Q: What surface of the target does this nanobody cover? The target is a putative endonuclease from Bacteroidota.

Target sequence: MENSKFYVYILYSVTVDKFYIGYTSNLEERIIRHNQKSKGFTGQFNDWELKYHEVFSSKHEAMTREKQIKNWKSRTKILELINKI

Starting nanobody: EVQLVESGGGVVQPGGSLRLSCAASGFIFSIDSMYWYRQAAGIERELIAAINFVGRGNYVDSVKGRFTISRDNSENTMYLQMNSLRAEDTGLYYCARPGELRLIPGKIKVQFSWGQGTLVTVSS

Computed backbone of the complex, before any changes:
């Protein structure tokens, strides 16, 4: 039996210059899904790259961490986390 | 060491076609998004096309319908098929791979790895 793993992740898109923070139980599938959405050239955001992730054994911990990171509302803090400062 | 080597540039007449290649090494190509930029004389490099790791491409309006970006992960190579070329497509074409992110005032700066560029000249 596969043990449950939950991921908090941070994606970045060069084309739209945005971070995306999320959580999931299947990181690879979620990243693929983010990149399969198509919108022509306006809103060029299908080039999402994984920049950071954390692993948890509990969905609650992952959800709490996701909310914490989102609440920073700070590109500086997100970048410090990605660079492990 | 990341290396990107563009090739396939040349001189063509308006309406002509060229296919550019970007051979990549020094990183895991199959999981990265890749980018084509071009630089005409007197302007900054501009993004013209992007391809993500699942093979979906995006294009700026000026090349949409004429250019097709593609990748072959087994050969670590990205391509740009350029059809119906126009004089305004003249420039130095670079492939690019994003690296580290840096914060500068008011925005994120992406530290790209760049190739040397391949020259495309569209002239009558």
């Amino acid at each position: 039996m596969e043990n449950s793993k939950f991921y908090v992740y941070i994606l970045y898109s060069v084309t739209v210059d945005k971070f995306y923070i999320g959580y999931t139980s299947n990181l690879e599938e979620r990243i693929i899904r983010h990149n399969q959405k198509s919108k022509g050239f306006t809103g060029q955001f299908n080039d999402w790259e994984l920049k950071y992730h954390e692993v948890f054994s509990s969905k609650h911990e992952a959800m709490t961490r996701e909310k914490q990171i989102k609440n920073w509302k700070s590109r500086t803090k997100i970048l410090e986390l990605i660079n492990k400062i | 060491e990341v290396q990107l080597v563009e090739s396939g540039g040349g001189v063509v007449q308006p309406g002509g076609s060229l296919r550019l290649s970007c051979a990549a090494s020094g990183f895991i190509f199959s999981i990265d998004s890749m980018y084509w930029y071009r630089q005409a004389a007197g302007i900054e490099r501009e993004l013209i096309a992007a391809i993500n790791f699942v093979g979906r491409g995006n294009y700026v309006d000026s090349v949409k319908g004429r250019f097709t970006i593609s990748r072959d992960n087994s050969e670590n190579t990205m391509y740009l098929q350029m059809n119906s070329l126009r004089a305004e497509d003249t420039g130095l074409y670079y492939c690019a791979r994003p690296g580290e992110l840096r914060l500068i005032p008011g925005k994120i700066k992406v530290q790209f790895s760049w190739g040397q560029g391949t020259l495309v000249t569209v002239s009558s």

A: CDR3 covers a largely hydrophobic patch around target Y12, V14, F19 and L79. CDR2 meets the helix bearing target N35 and Q36, while CDR1 faces the target's acidic D47 and E49. Numbering is sequential along each chain, not by an antibody scheme. All structures and binding outcomes here are computed predictions, not lab measurements.

Q: Call the best design so far the reference. Does L to S at position 103 improve or worsen its binding?

A: Neither; the prediction looks neutral. In CDR3, leucine rests against target T76 and L79, which serine hardly reaches. Those contacts seem dispensable, and the reference stays.

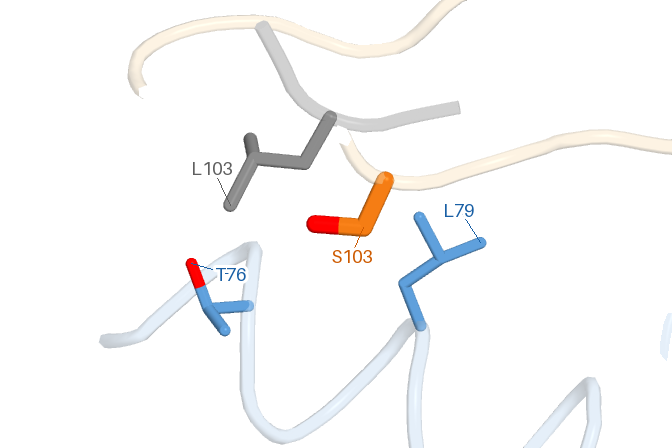
L to S at position 103, with the old side chain gray, the new one orange, and target T76 and L79 blue. In every panel, a dashed line is a polar contact in that particular model; the text counts only contacts that most of the models share.

Q: Does F to L at position 53 make a weaker binder?

A: Not weaker; predicted stronger, in fact, so this variant becomes the reference. The CDR2 phenylalanine touches target I31, I32 and N35, whereas leucine keeps only N35. A smaller side chain may sit more comfortably against this helix, though the contacts alone don't explain the gain.

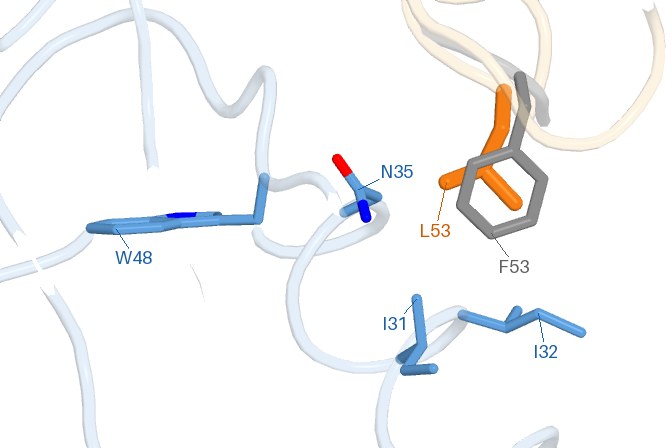
F to L at position 53, beside target I31, I32, N35 and W48.

Q: R to Q at position 56: good idea or bad idea?

A: Neither, really. Modelled binding holds steady, and arginine stays. In CDR2, it lies against target Q36 and hydrogen-bonds to the backbone of Q36 and K37. Glutamine simply leans on K37, and binder V54 loses contact with target N35, so the lost interactions apparently add little.

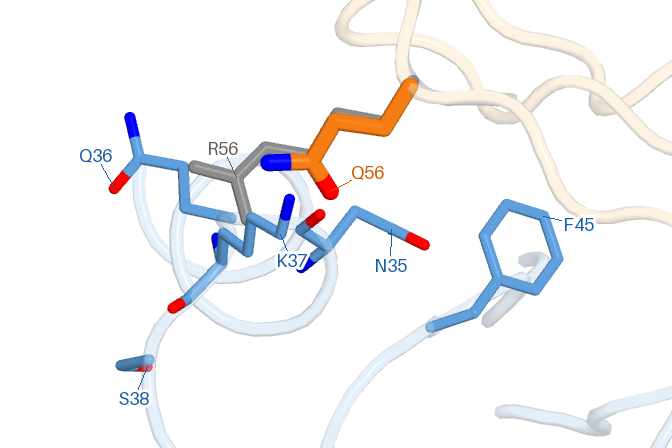
R to Q at position 56, near target N35, Q36, K37 and S38.

Q: What does N to G at position 58 do to affinity?

A: It raises predicted affinity, and the mutation is carried forward. The CDR2 asparagine presses against target F45, which glycine only grazes. Removing the side chain may relieve crowding by that ring or let the backbone adjust.

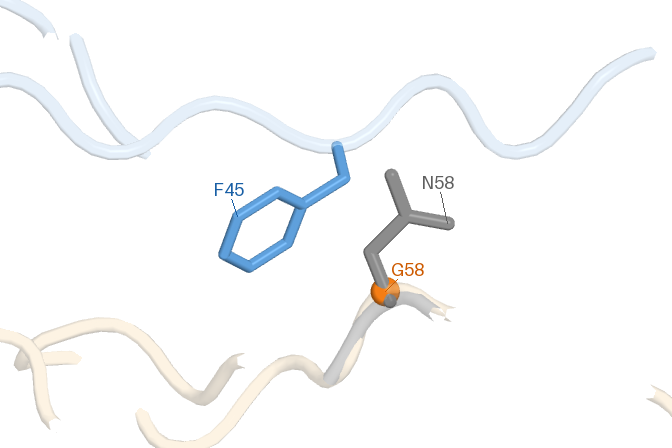
N to G at position 58, beside target F45.

Q: Does R to L at position 102 improve or worsen binding?

A: Neither, by prediction, so the reference stands. Both side chains at this CDR3 position merely brush target L79, leaving leucine little apparent chance to bury its hydrophobic surface.

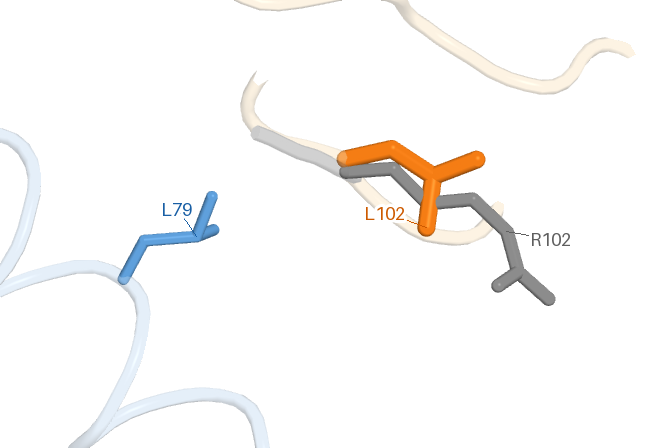
R to L at position 102, near target L79.

Q: Does V to L at position 110 weaken the binder?

A: Yes, it is predicted to be weaker, and valine stays. This CDR3 valine nestles against target Y12 and V14. Leucine keeps only V14, and binder I108 also loses Y12, suggesting that the longer side chain disturbs a close fit.

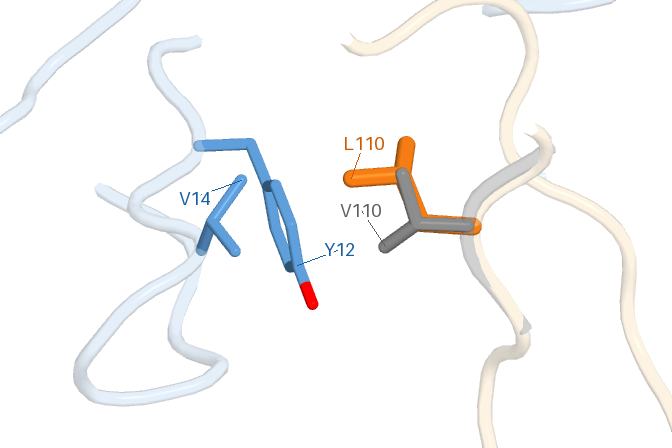
V to L at position 110, with target Y12 and V14.

Q: D to R at position 32: good or bad for binding?

A: Good; computed affinity rises, making this the reference. The CDR1 aspartate puts a negative charge near target E49, while arginine forms a salt bridge with it. The better charge match plausibly outweighs arginine's closeness to the positive target K51 and the loss of a backbone hydrogen bond from binder L101 to target N83.

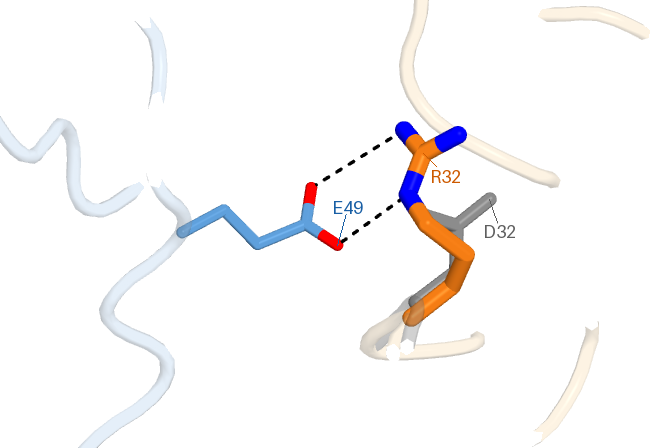
D to R at position 32, beside target E49.

Q: On this new reference, what does R to L at position 102 do to affinity?

A: It again leaves predicted affinity about unchanged and is not kept. Either residue still only skims target L79, consistent with a peripheral role.

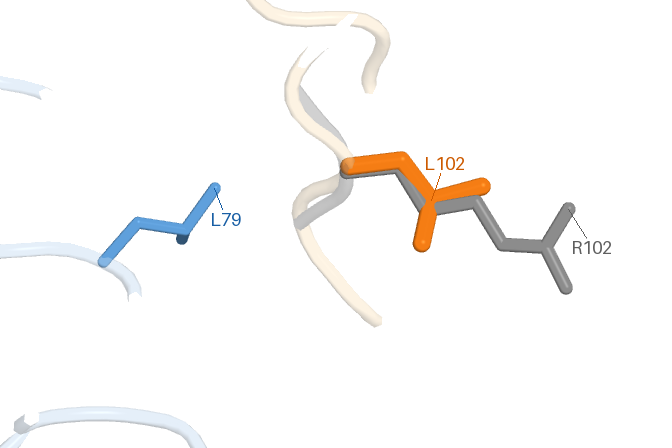
R to L at position 102 in the updated reference, near target L79.

Q: Does Y to A at position 35 improve or worsen binding?

A: It worsens predicted binding, so tyrosine remains. This CDR1 residue contacts target V14 and D47 and hydrogen-bonds to D47, while alanine makes no lasting contact. Binder S33 gains a hydrogen bond to target E49, apparently too little to replace the ring and its hydroxyl.

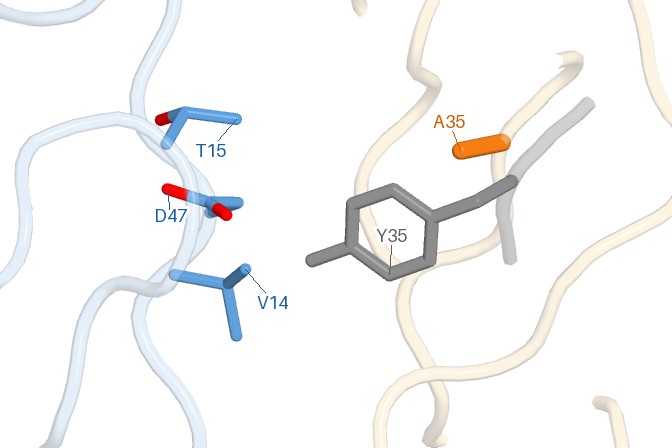
Y to A at position 35, with target V14, T15 and D47.

Q: Is the binder weaker with G to I at position 58?

A: Yes, weaker in the prediction, and glycine stays. Isoleucine restores the contact with target F45 that glycine largely lacks. Since asparagine and isoleucine both touch that ring and both trail glycine, bulk seems unwelcome whether polar or hydrophobic.

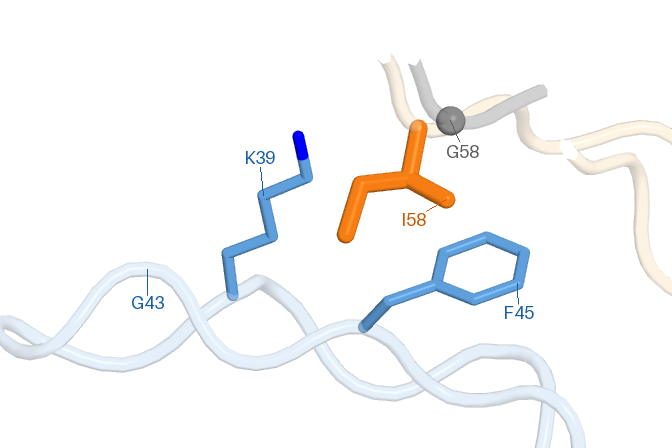
G to I at position 58, near target K39, G43 and F45.

Q: N to L at position 52: good idea or bad idea?

A: Bad idea; predicted binding drops sharply, and the reference stands. The CDR2 asparagine hydrogen-bonds to the backbone of target N35 and N46 and sits against N35 and F45. The leucine variant cannot be placed reliably on the target, so its contacts are unknown. A likely cause is that leucine has similar bulk but no amide to make those bonds.

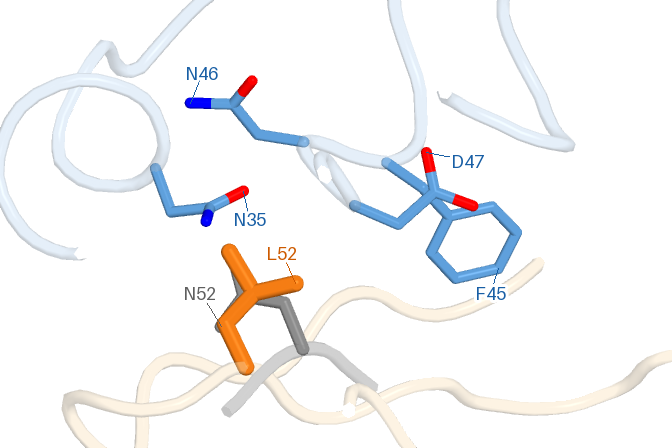
N to L at position 52, with target N35, F45, N46 and D47.

Q: What does N to S at position 52 do to affinity?

A: It lowers computed affinity, though less than leucine does, so asparagine stays. Serine touches target F45 but makes neither hydrogen bond, probably because it is too short. Binder L101 regains its backbone bond to target N83 without rescuing the variant.

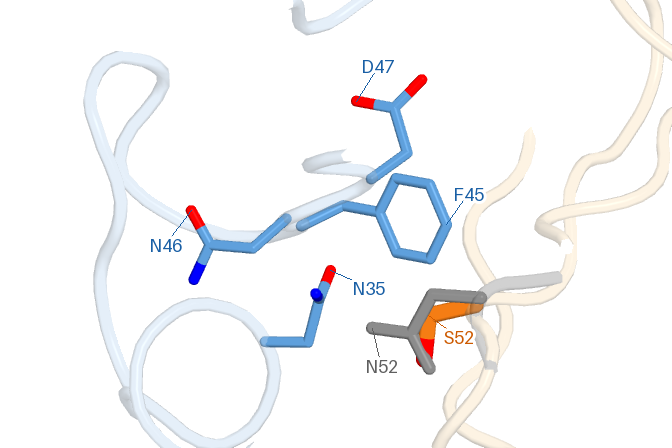
N to S at position 52, with target N35, F45, N46 and D47.

Q: Does I to W at position 108 help or hurt binding?

A: It hurts modelled binding and is dropped. The CDR3 isoleucine fits against target Y12, F19 and R75. Tryptophan meets target L79 instead, and binder V110 loses target V14. The large ring seems not to fit the space isoleucine fills.

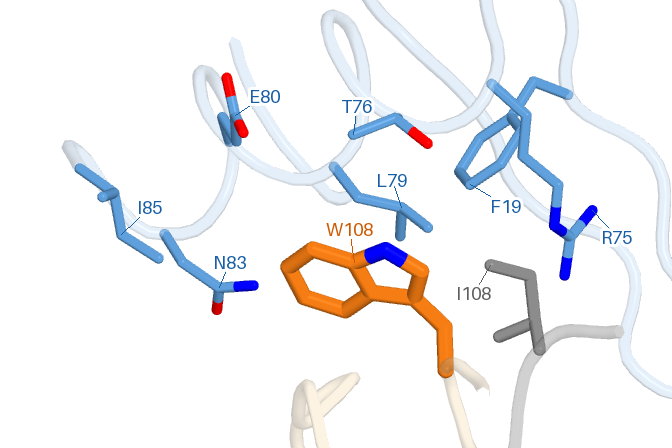
I to W at position 108, among target F19, R75, T76 and L79.

Q: Does E to Y at position 100 make a weaker binder?

A: Not weaker, just about equivalent in the prediction, so glutamate remains. Neither residue at this CDR3 position touches the target consistently. The backbone bond from binder L101 to target N83 returns, with no evident benefit.

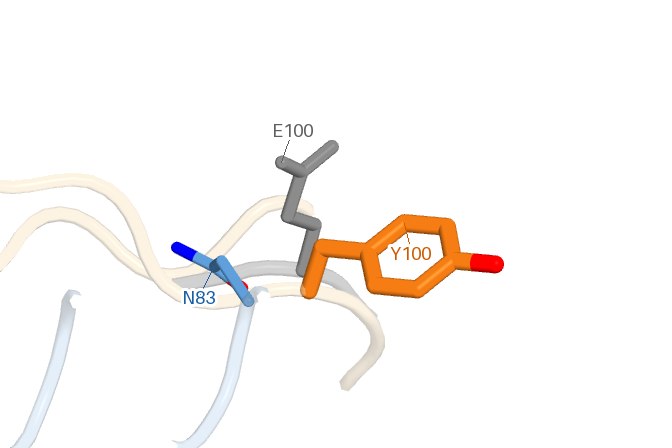
E to Y at position 100, shown with target N83.

Q: R to H at position 56: good or bad for binding?

A: Neither; expected binding holds steady, and arginine stays. Histidine keeps the contact with target Q36 but loses the hydrogen bond to its backbone. As with glutamine, that bond looks optional.

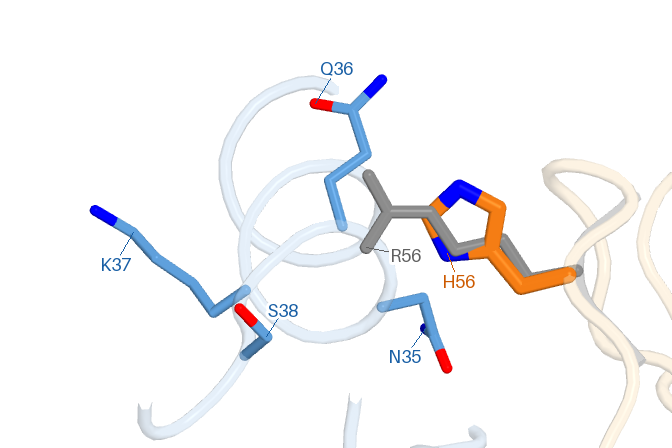
R to H at position 56, near target N35, Q36, K37 and S38.

Q: What does R to Y at position 32 do to affinity?

A: It leaves predicted affinity much the same, so the reference keeps arginine. Tyrosine rests against target E49 without a salt bridge, and binder L101 regains its backbone bond to target N83. The earlier gain may therefore owe more to removing aspartate's repulsion than to forming the bridge.

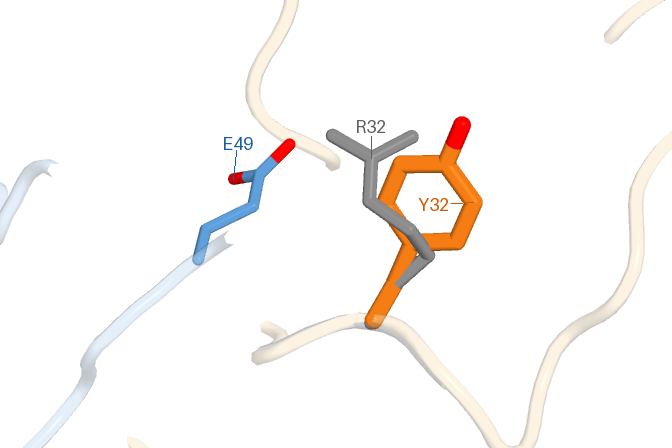
R to Y at position 32, beside target E49.

Q: Which design comes out best overall?

A: The one combining D to R at position 32, F to L at position 53 and N to G at position 58. Its predicted binding is far better than the starting design's, with moderate confidence in the modelled interface.

Final sequence: EVQLVESGGGVVQPGGSLRLSCAASGFIFSIRSMYWYRQAAGIERELIAAINLVGRGGYVDSVKGRFTISRDNSENTMYLQMNSLRAEDTGLYYCARPGELRLIPGKIKVQFSWGQGTLVTVSS

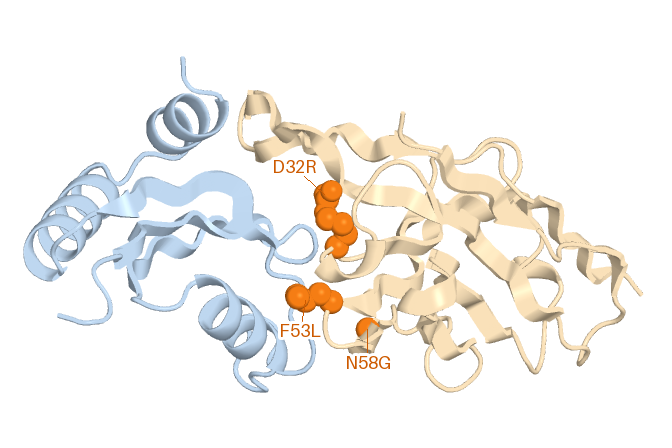
The final complex, with the target pale blue, the binder pale orange, and side chains that differ from the start as orange spheres.

Q: What does this target want from a binder?

A: The predictions favor an asparagine at binder position 52 to hydrogen-bond with the target backbone, and a tyrosine at 35 to bridge target V14 and D47. They also favor compact, branched hydrophobic residues on the patch around target Y12: isoleucine at 108 and valine at 110. Binder L101 covers that patch too, but no variant tests it.

Elsewhere in the binder, they prefer glycine at 58, leucine over phenylalanine at 53, and arginine or tyrosine at 32. Positions 56, 100, 102 and 103 tolerate the mutations tried. The predictions argue against a negative charge facing target E49, bulk at 58, larger side chains at 108 or 110, and stripping the hydrogen-bonding side chains from 35 or 52.